Designing a minibinder against an SseB family protein

The target is an SseB family protein from Miniimonas arenae, possibly a single domain of it: MAEPRRATPLEVAIRRATQGRVPTEVAVWSLYVATVFVLTPMTESGAPAPEGVQPLVLHREGKPFLAAFTHPDRVHPQFGEGRAVASLPGSVLLGAGAPEVGVVVNPATDIGFELPAEGLMAFRAVVQGPPPEEEGAAG

The starting design is an 85-residue minibinder: NEEEEEEFFDEFERLAKMLWRLWLRIYRLAKSGDEEDEEELERQYRLLRMLLRRLKRMYEAFGEPRAFYYFRDERRRRYLEEELQ

Modelled complex:
């Protein structure tokens, strides 16, 4: 008997955070270390776009979010029209957007996760920032 | 098997919680700007990076799809569309 696909660690973290079993930040760290999947443009001929990976942007209540998926099977084939599925590290995804752009994972599902731009900026301030002596020394 | 998966996810989440607490400590130390905290802050950043590498290794060992470009094969896409009808 074939077994169903195991939930990814990110999917489990999202479920547990939604259930209140772990803080939301556990899902954020899980996302940071995960391999995630995004939809990126292709040319009309079906060739990959030469600009590289450009994750789909969704607007939610007028605010932009980069869309990501925990596994290729979360992307219905109909969304593949005109777009390729590409993988990238979650650390790259979380560093990729402009300051006003959030991240949404598995949008419109019960294993969805949304990180608004404000929270993402706070997260980046520690993870990507230099040691504090640079702030004082560099002037 | 389900028991092993639960133990894996418990350990994974434990490490992620450690990272969250460490993130908070680094944030507070960096905000204070105290010179006496410089060596402590460097130690905390080294620990942060070490824990991140461990968490990532655990994630990869669980059997996630590898980090490669995944482009849909035209034949594979047509097959999936037929399956969904």
């Amino acid at each position: 008997m074939a077994e169903p696909r195991r939930a990814t660690p990110l999917e489990v973290a999202i479920r547990r955070a939604t259930q209140g079993r772990v803080p939301t930040e556990v899902a954020v760290w899980s996302l940071y270390v995960a391999t995630v999947f995004v939809l990126t443009p292709m040319t009309e001929s079906g060739a990959p776009a030469p600009e590289g990976v450009q994750p789909l942007v969704l607007h939610r209540e007028g605010k932009p979010f980069l869309a990501a998926f925990t596994h290729p099977d979360r992307v219905h084939p109909q969304f593949g029209e005109g777009r390729a599925v590409a993988s990238l590290p979650g650390s790259v995804l979380l560093g990729a957007g402009a300051p006003e752009v959030g991240v949404v994972v598995n949008p419109a599902t019960d294993i969805g996760f949304e990180l608004p731009a404000e929270g993402l900026m706070a997260f980046r301030a520690v993870v990507q920032g230099p040691p504090p002596e640079e702030e004082g020394a560099a002037g | 098997n389900e028991e092993e998966e639960e133990e894996f996810f418990d350990e994974f989440e434990r490490l992620a919680k450690m990272l969250w607490r460490l993130w908070l400590r680094i944030y507070r130390l960096a905000k204070s700007g105290d010179e006496e905290d410089e060596e402590e802050l460097e130690r905390q950043y080294r620990l942060l990076r070490m824990l991140l590498r461990r968490l990532k290794r655990m994630y990869e060992a669980f059997g996630e799809p590898r980090a490669f470009y995944y482009f849909r094969d035209e034949r594979r896409r047509r097959y999936l569309e037929e399956e969904l009808q």

The site spans three helical stretches of the target, around Pro9 to Arg16, Glu25 to Val33 and Ala122 to Val127, plus neighbouring residues. All structures here, and all verdicts on whether binding rises, falls or holds, come from computation rather than measurement. Substitutions are always in the binder, and each trial is compared with the reference, the best design so far.

1. Changing glutamate 6 and phenylalanine 9, both in helix 1, to glutamine gives a poorer predicted binder. Glu6 forms salt bridges with the target's Arg16 and Arg21, while Phe9 rests on its Pro9 and Val12. The variant cannot be placed reliably. Losing either the charge or the hydrophobic ring could be responsible.

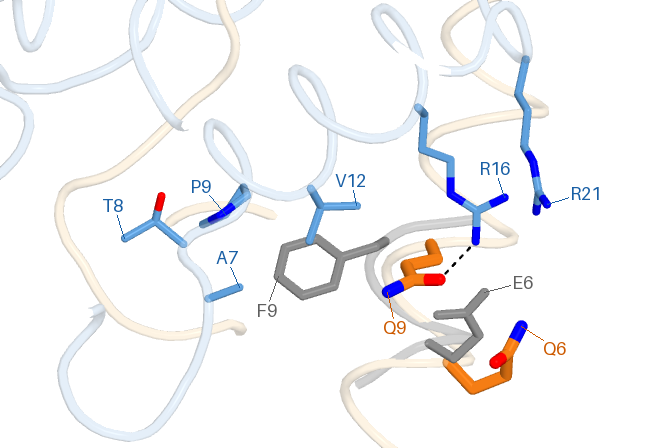
Glutamate 6 and phenylalanine 9 to glutamine near Pro9, Val12, Arg16 and Arg21, with old side chains gray, new ones orange and target residues blue. Throughout, dashed lines are the polar contacts of just the one model drawn; the text counts only contacts that most of the models share.

2. Proline 65 to glycine, in the loop after helix 2, leaves predicted binding essentially unchanged. Proline's contact with the target's His71 disappears, and the binder shifts, shedding hydrogen bonds to the target's Val33 and Arg6. These contacts seem dispensable here, but the reference stays.

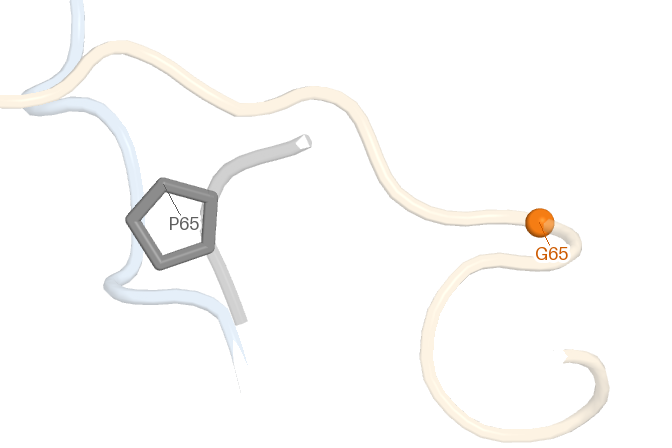
Proline 65 to glycine, with the old binder laid onto the new pose.

3. With glycine 63 to valine, at the end of helix 2, predicted binding is greatly improved. Glycine only grazes the target's Arg6, whereas valine settles against its Pro9. The added hydrophobic surface, or a steadier helix, may outweigh the hydrogen bonds to the target's Val33 and Arg6 lost as the binder moves. This becomes the reference.

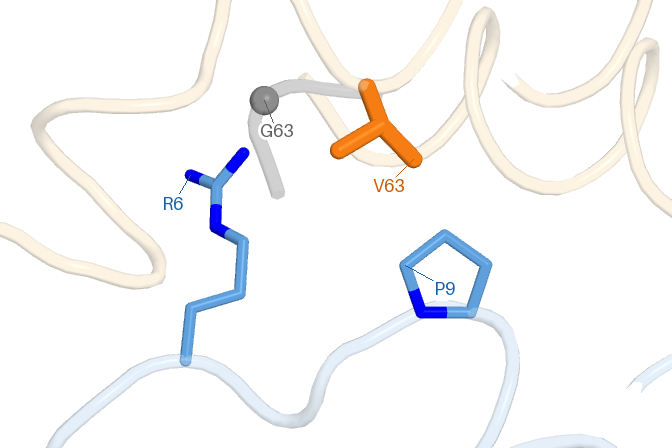
Glycine 63 to valine, with the target's Arg6 and Pro9.

4. Leucine 52 to isoleucine, in helix 2, makes a better predicted binder and is carried forward. Both side chains lie against the target's Trp29 and Tyr32, so the contacts do not explain the gain. Isoleucine's branching may simply fit those rings better.

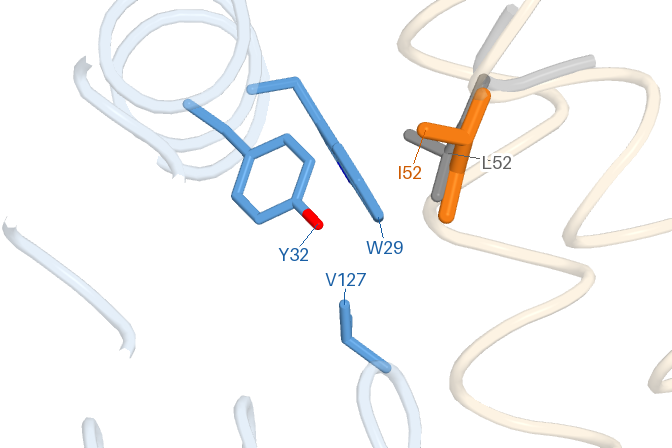
Leucine 52 to isoleucine, with the target's Trp29, Tyr32 and Val127.

5. Alanine 16 to methionine, in helix 1, sharply reduces predicted binding. Alanine sits against the target's Val26 and Trp29; methionine keeps Trp29 but trades Val26 for Ser30. The binder shifts, and although contacts form elsewhere, its Trp23 loses a hydrogen bond to the backbone of the target's Phe123. The longer side chain probably lacks room.

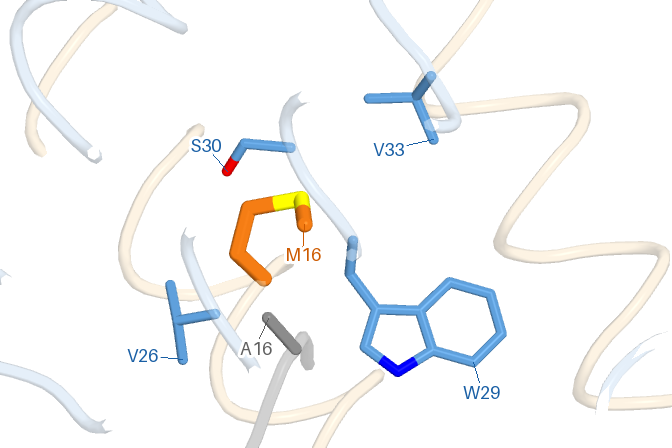
Alanine 16 to methionine, with the target's Val26, Trp29 and Ser30.

6. Phenylalanine 9 to leucine, with glutamate 74 to aspartate in helix 3, yields a poorer predicted binder. Leucine keeps the target's Pro9 and Val12 but misses Arg16, which the ring reaches in the reference. Aspartate gives up the target's Pro72, and the binder's Val63 leaves Pro9. The two substitutions' effects cannot be separated.

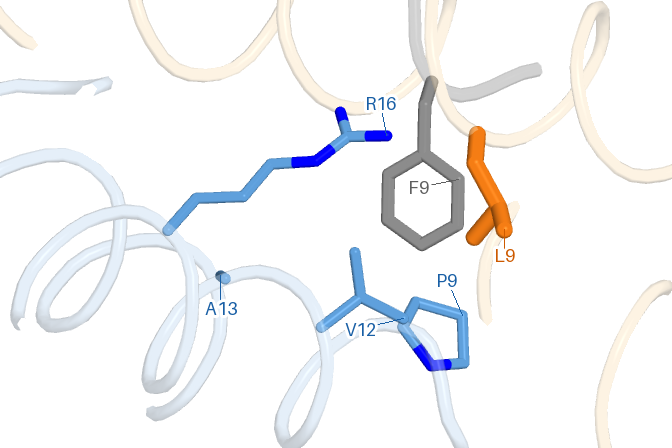
Phenylalanine 9 to leucine, with the target's Pro9, Val12 and Arg16.

7. Phenylalanine 9 to tryptophan, alone, makes a much poorer predicted binder. The larger ring still meets the target's Pro9 and Val12 but loses Arg16, and the binder's Phe12 comes away from the target's Val33. Extra bulk here appears to disturb the neighbouring packing.

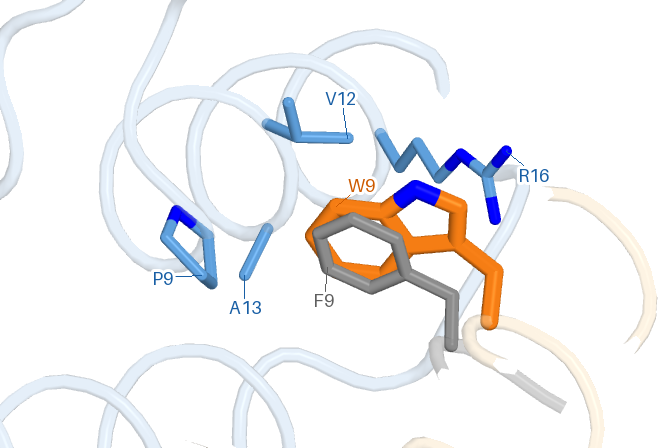
Phenylalanine 9 to tryptophan, with the target's Pro9, Val12 and Arg16.

8. When leucine 48 goes to tyrosine in helix 2 and arginine 72 to glycine in helix 3, predicted binding is strongly reduced. Tyrosine adds the target's Trp29 to leucine's contact with Val126, but the binder's Trp23 loses its hydrogen bond, and its Phe62 and Val63 leave the target's Pro9. Arg72 has little target contact to lose. Crowding by the ring and a helix loosened by glycine are both plausible.

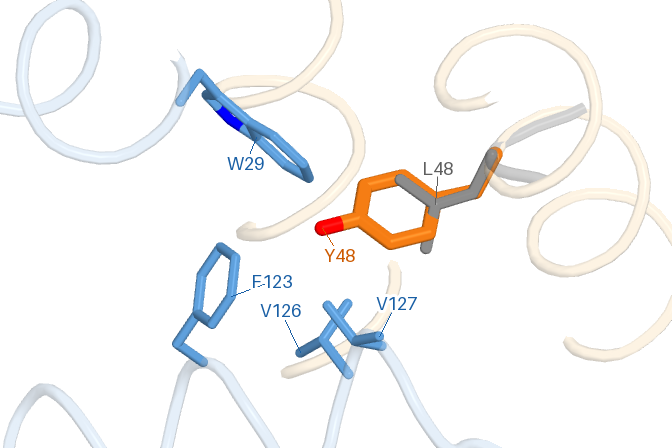
Leucine 48 to tyrosine, with the target's Trp29 and Val126.

9. Phenylalanine 9 to leucine, tryptophan 23 to phenylalanine, tyrosine 59 to aspartate and tyrosine 79 to phenylalanine together give a far poorer predicted binder. In helix 1, Leu9 again misses the target's Arg16, and Phe23 lacks the ring NH that bonds to the target's Phe123 backbone. In helix 2, Asp59 bonds to the target's Thr35 but abandons Pro9, Leu10 and Val33. Position 79 makes no lasting contact. The losses at 23 and 59 are likely causes, though neither is isolated.

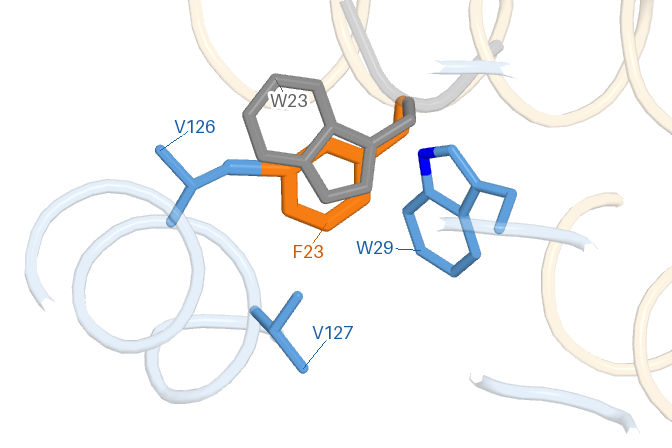
Tryptophan 23 to phenylalanine near the target's Trp29 and Val126, with the old binder laid onto the new pose.

10. Combining phenylalanine 12 to tyrosine, leucine 48 to tryptophan, phenylalanine 71 to tyrosine and leucine 80 to tyrosine markedly reduces predicted binding. Tyr12, in helix 1, hydrogen-bonds to the target's Ser30 but loses Val33, while Trp48 moves from the target's Val126 to Trp29, Tyr32 and Val127. In helix 3, Tyr71 gives up the target's Thr8, Phe37 and His71, and Tyr80 has no lasting partner. The new contacts apparently do not compensate.

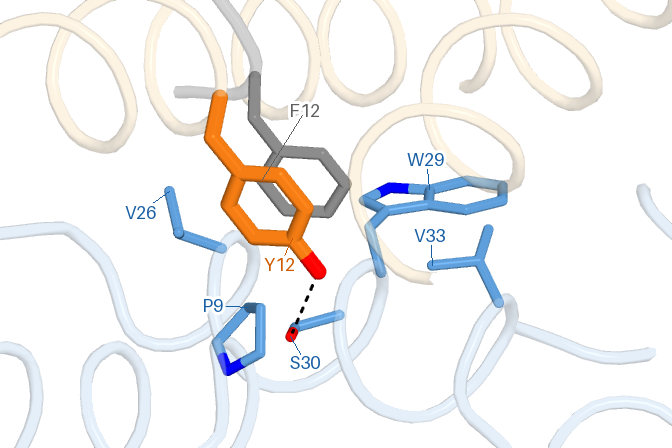
Phenylalanine 12 to tyrosine, with the target's Pro9, Ser30 and Val33.

11. Phenylalanine 9 to leucine with tryptophan 20 to glutamine, both in helix 1, improves predicted binding, and both enter the reference. Leu9 holds the target's Pro9 and Val12. Gln20 stays against the target's Glu25 and adds a hydrogen bond to Trp29, suggesting that a polar side chain suits this spot. The binder's Val63 leaves Pro9, but its Tyr59 and Phe62 gain hydrogen bonds to the target's Thr8 and Arg6. Leucine is thus tolerated in this pairing, though its own contribution is unknown.

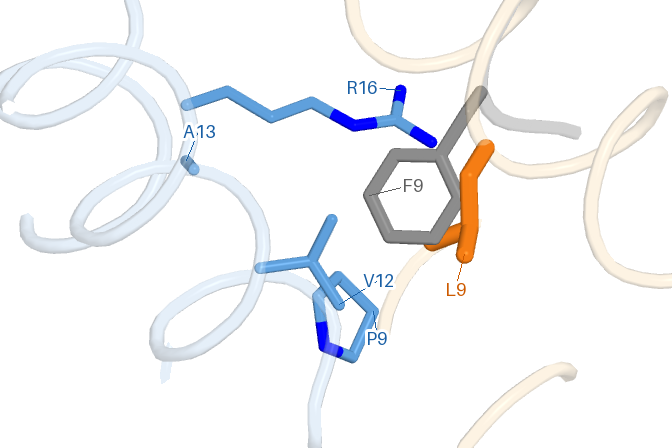
Phenylalanine 9 to leucine, with the target's Pro9, Val12 and Arg16.

12. Phenylalanine 62 to aspartate, late in helix 2, makes a much poorer predicted binder. Phe62 lies against the target's Arg6 and Pro9, and its backbone hydrogen-bonds to Arg6. Aspartate might in principle pair with that arginine, yet no reliable pose emerges. The ring's nonpolar surface seems to matter more than an opposite charge.

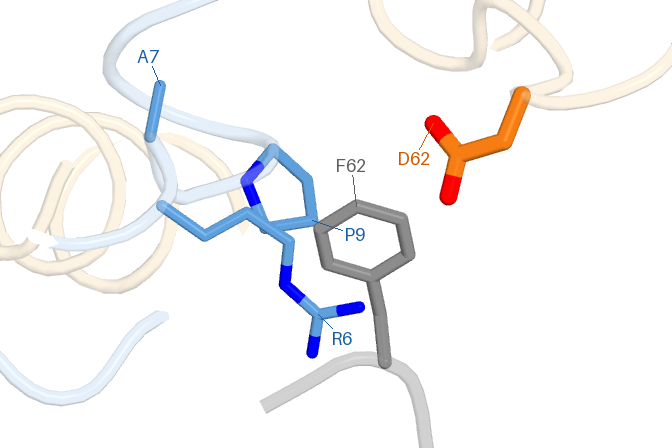
Phenylalanine 62 to aspartate near the target's Arg6 and Pro9, with the variant laid onto the earlier pose.

13. With glutamate 13 to phenylalanine, alanine 30 to glutamine, tyrosine 45 to arginine and leucine 48 to methionine, predicted binding is improved. In helix 1, Phe13 gives up a salt bridge to the target's Arg16 but covers Val12, Ala13, Arg16 and Val26, and Gln30 makes a new hydrogen bond to the target's Ala125 backbone. In helix 2, Arg45 loosens contact with the target's Gly129 and Pro130, while flexible Met48 nestles against Val126 and Val127, which leucine only brushes in the reference. All four are carried forward, and none can be credited alone.

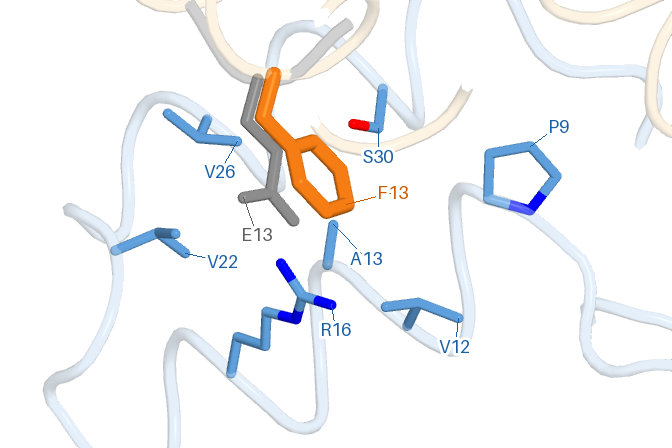
Glutamate 13 to phenylalanine, with the target's Val12, Ala13, Arg16 and Val26.

14. Phenylalanine 12 to isoleucine, in helix 1, greatly reduces predicted binding. The ring spans the target's Pro9, Ser30 and Val33, whereas isoleucine keeps no lasting contact. The binder's hydrogen bonds to the target's Thr8 and Arg6 also vanish. Hydrophobicity alone seems insufficient without the ring's reach and shape.

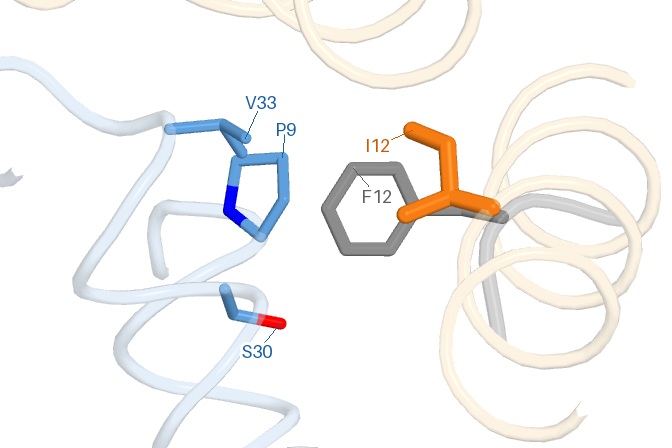
Phenylalanine 12 to isoleucine, with the target's Pro9, Ser30 and Val33.

15. Methionine 48 to tryptophan, lysine 56 to tyrosine, tyrosine 59 to tryptophan and proline 65 to glutamine produce a far poorer predicted binder. Along helix 2, Trp48 trades the target's Val126 for Trp29, Tyr56 stays on the target's Val33, and Trp59 reaches Thr35 but loses Leu10 and the hydrogen bond to Thr8. Gln65, in the loop, merely skims the target's Arg6. The combined bulk may push the helix out of place.

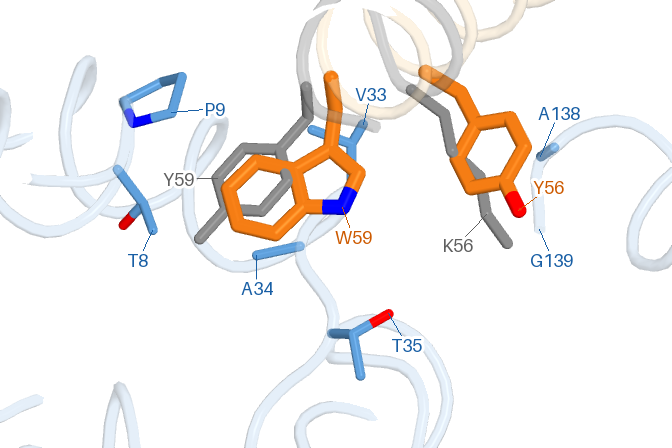
Tyrosine 59 to tryptophan and lysine 56 to tyrosine, with the target's Thr8, Pro9, Val33 and Thr35.

16. Phenylalanine 12 to valine with tyrosine 59 to phenylalanine leaves predicted binding much reduced. Val12 hardly reaches the target's Ser30 and loses Pro9 and Val33. Phe59 keeps tyrosine's packing but has no hydroxyl for the target's Thr8. The result echoes isoleucine at position 12, although the missing hydroxyl may also contribute.

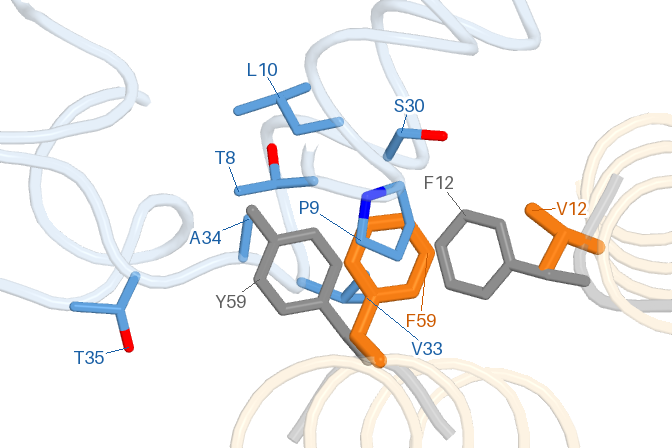
Phenylalanine 12 to valine and tyrosine 59 to phenylalanine, with the target's Thr8, Pro9, Ser30 and Val33.

The best design comes from trial 13 and is a far better predicted binder than the start, with a confidently modelled interface: NEEEEEEFLDEFFRLAKMLQRLWLRIYRLQKSGDEEDEEELERQRRLMRMLIRRLKRMYEAFVEPRAFYYFRDERRRRYLEEELQ

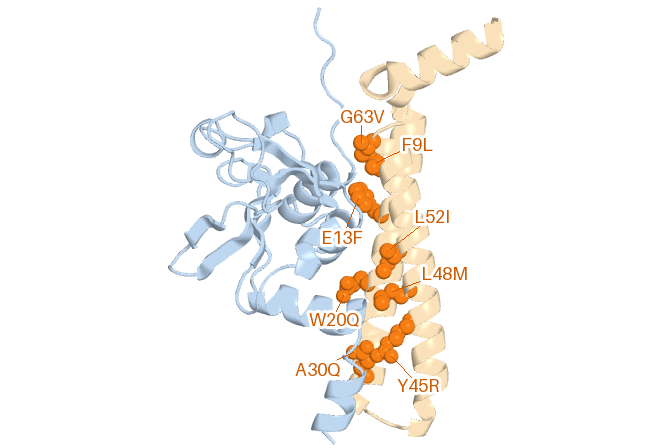
The final complex, with the target pale blue, the binder pale orange and side chains that differ from the start as orange spheres.

For this target, the predictions favor mainly hydrophobic packing from helices 1 and 2, edged with hydrogen bonds. Substitutions tested alone support phenylalanine at binder positions 12 and 62, around the target's Pro9, along with small alanine at 16, isoleucine at 52 and valine at 63, which ends up against the target's Thr8.

With less direct evidence, they favor keeping the binder's Trp23 against the target's Phe123 and Val126, Tyr59 between its Thr8 and Val33, and Glu6 paired with its Arg16. Leucine at 9, phenylalanine at 13, methionine at 48 and hydrogen-bonding glutamines at 20 and 30 all fare well in combination.

The predictions argue against tryptophan at 9, methionine at 16, shorter aliphatic side chains at 12 and aspartate at 62. Large rings at 48 and replacements for Tyr59 also look risky, although they are only tested alongside other substitutions.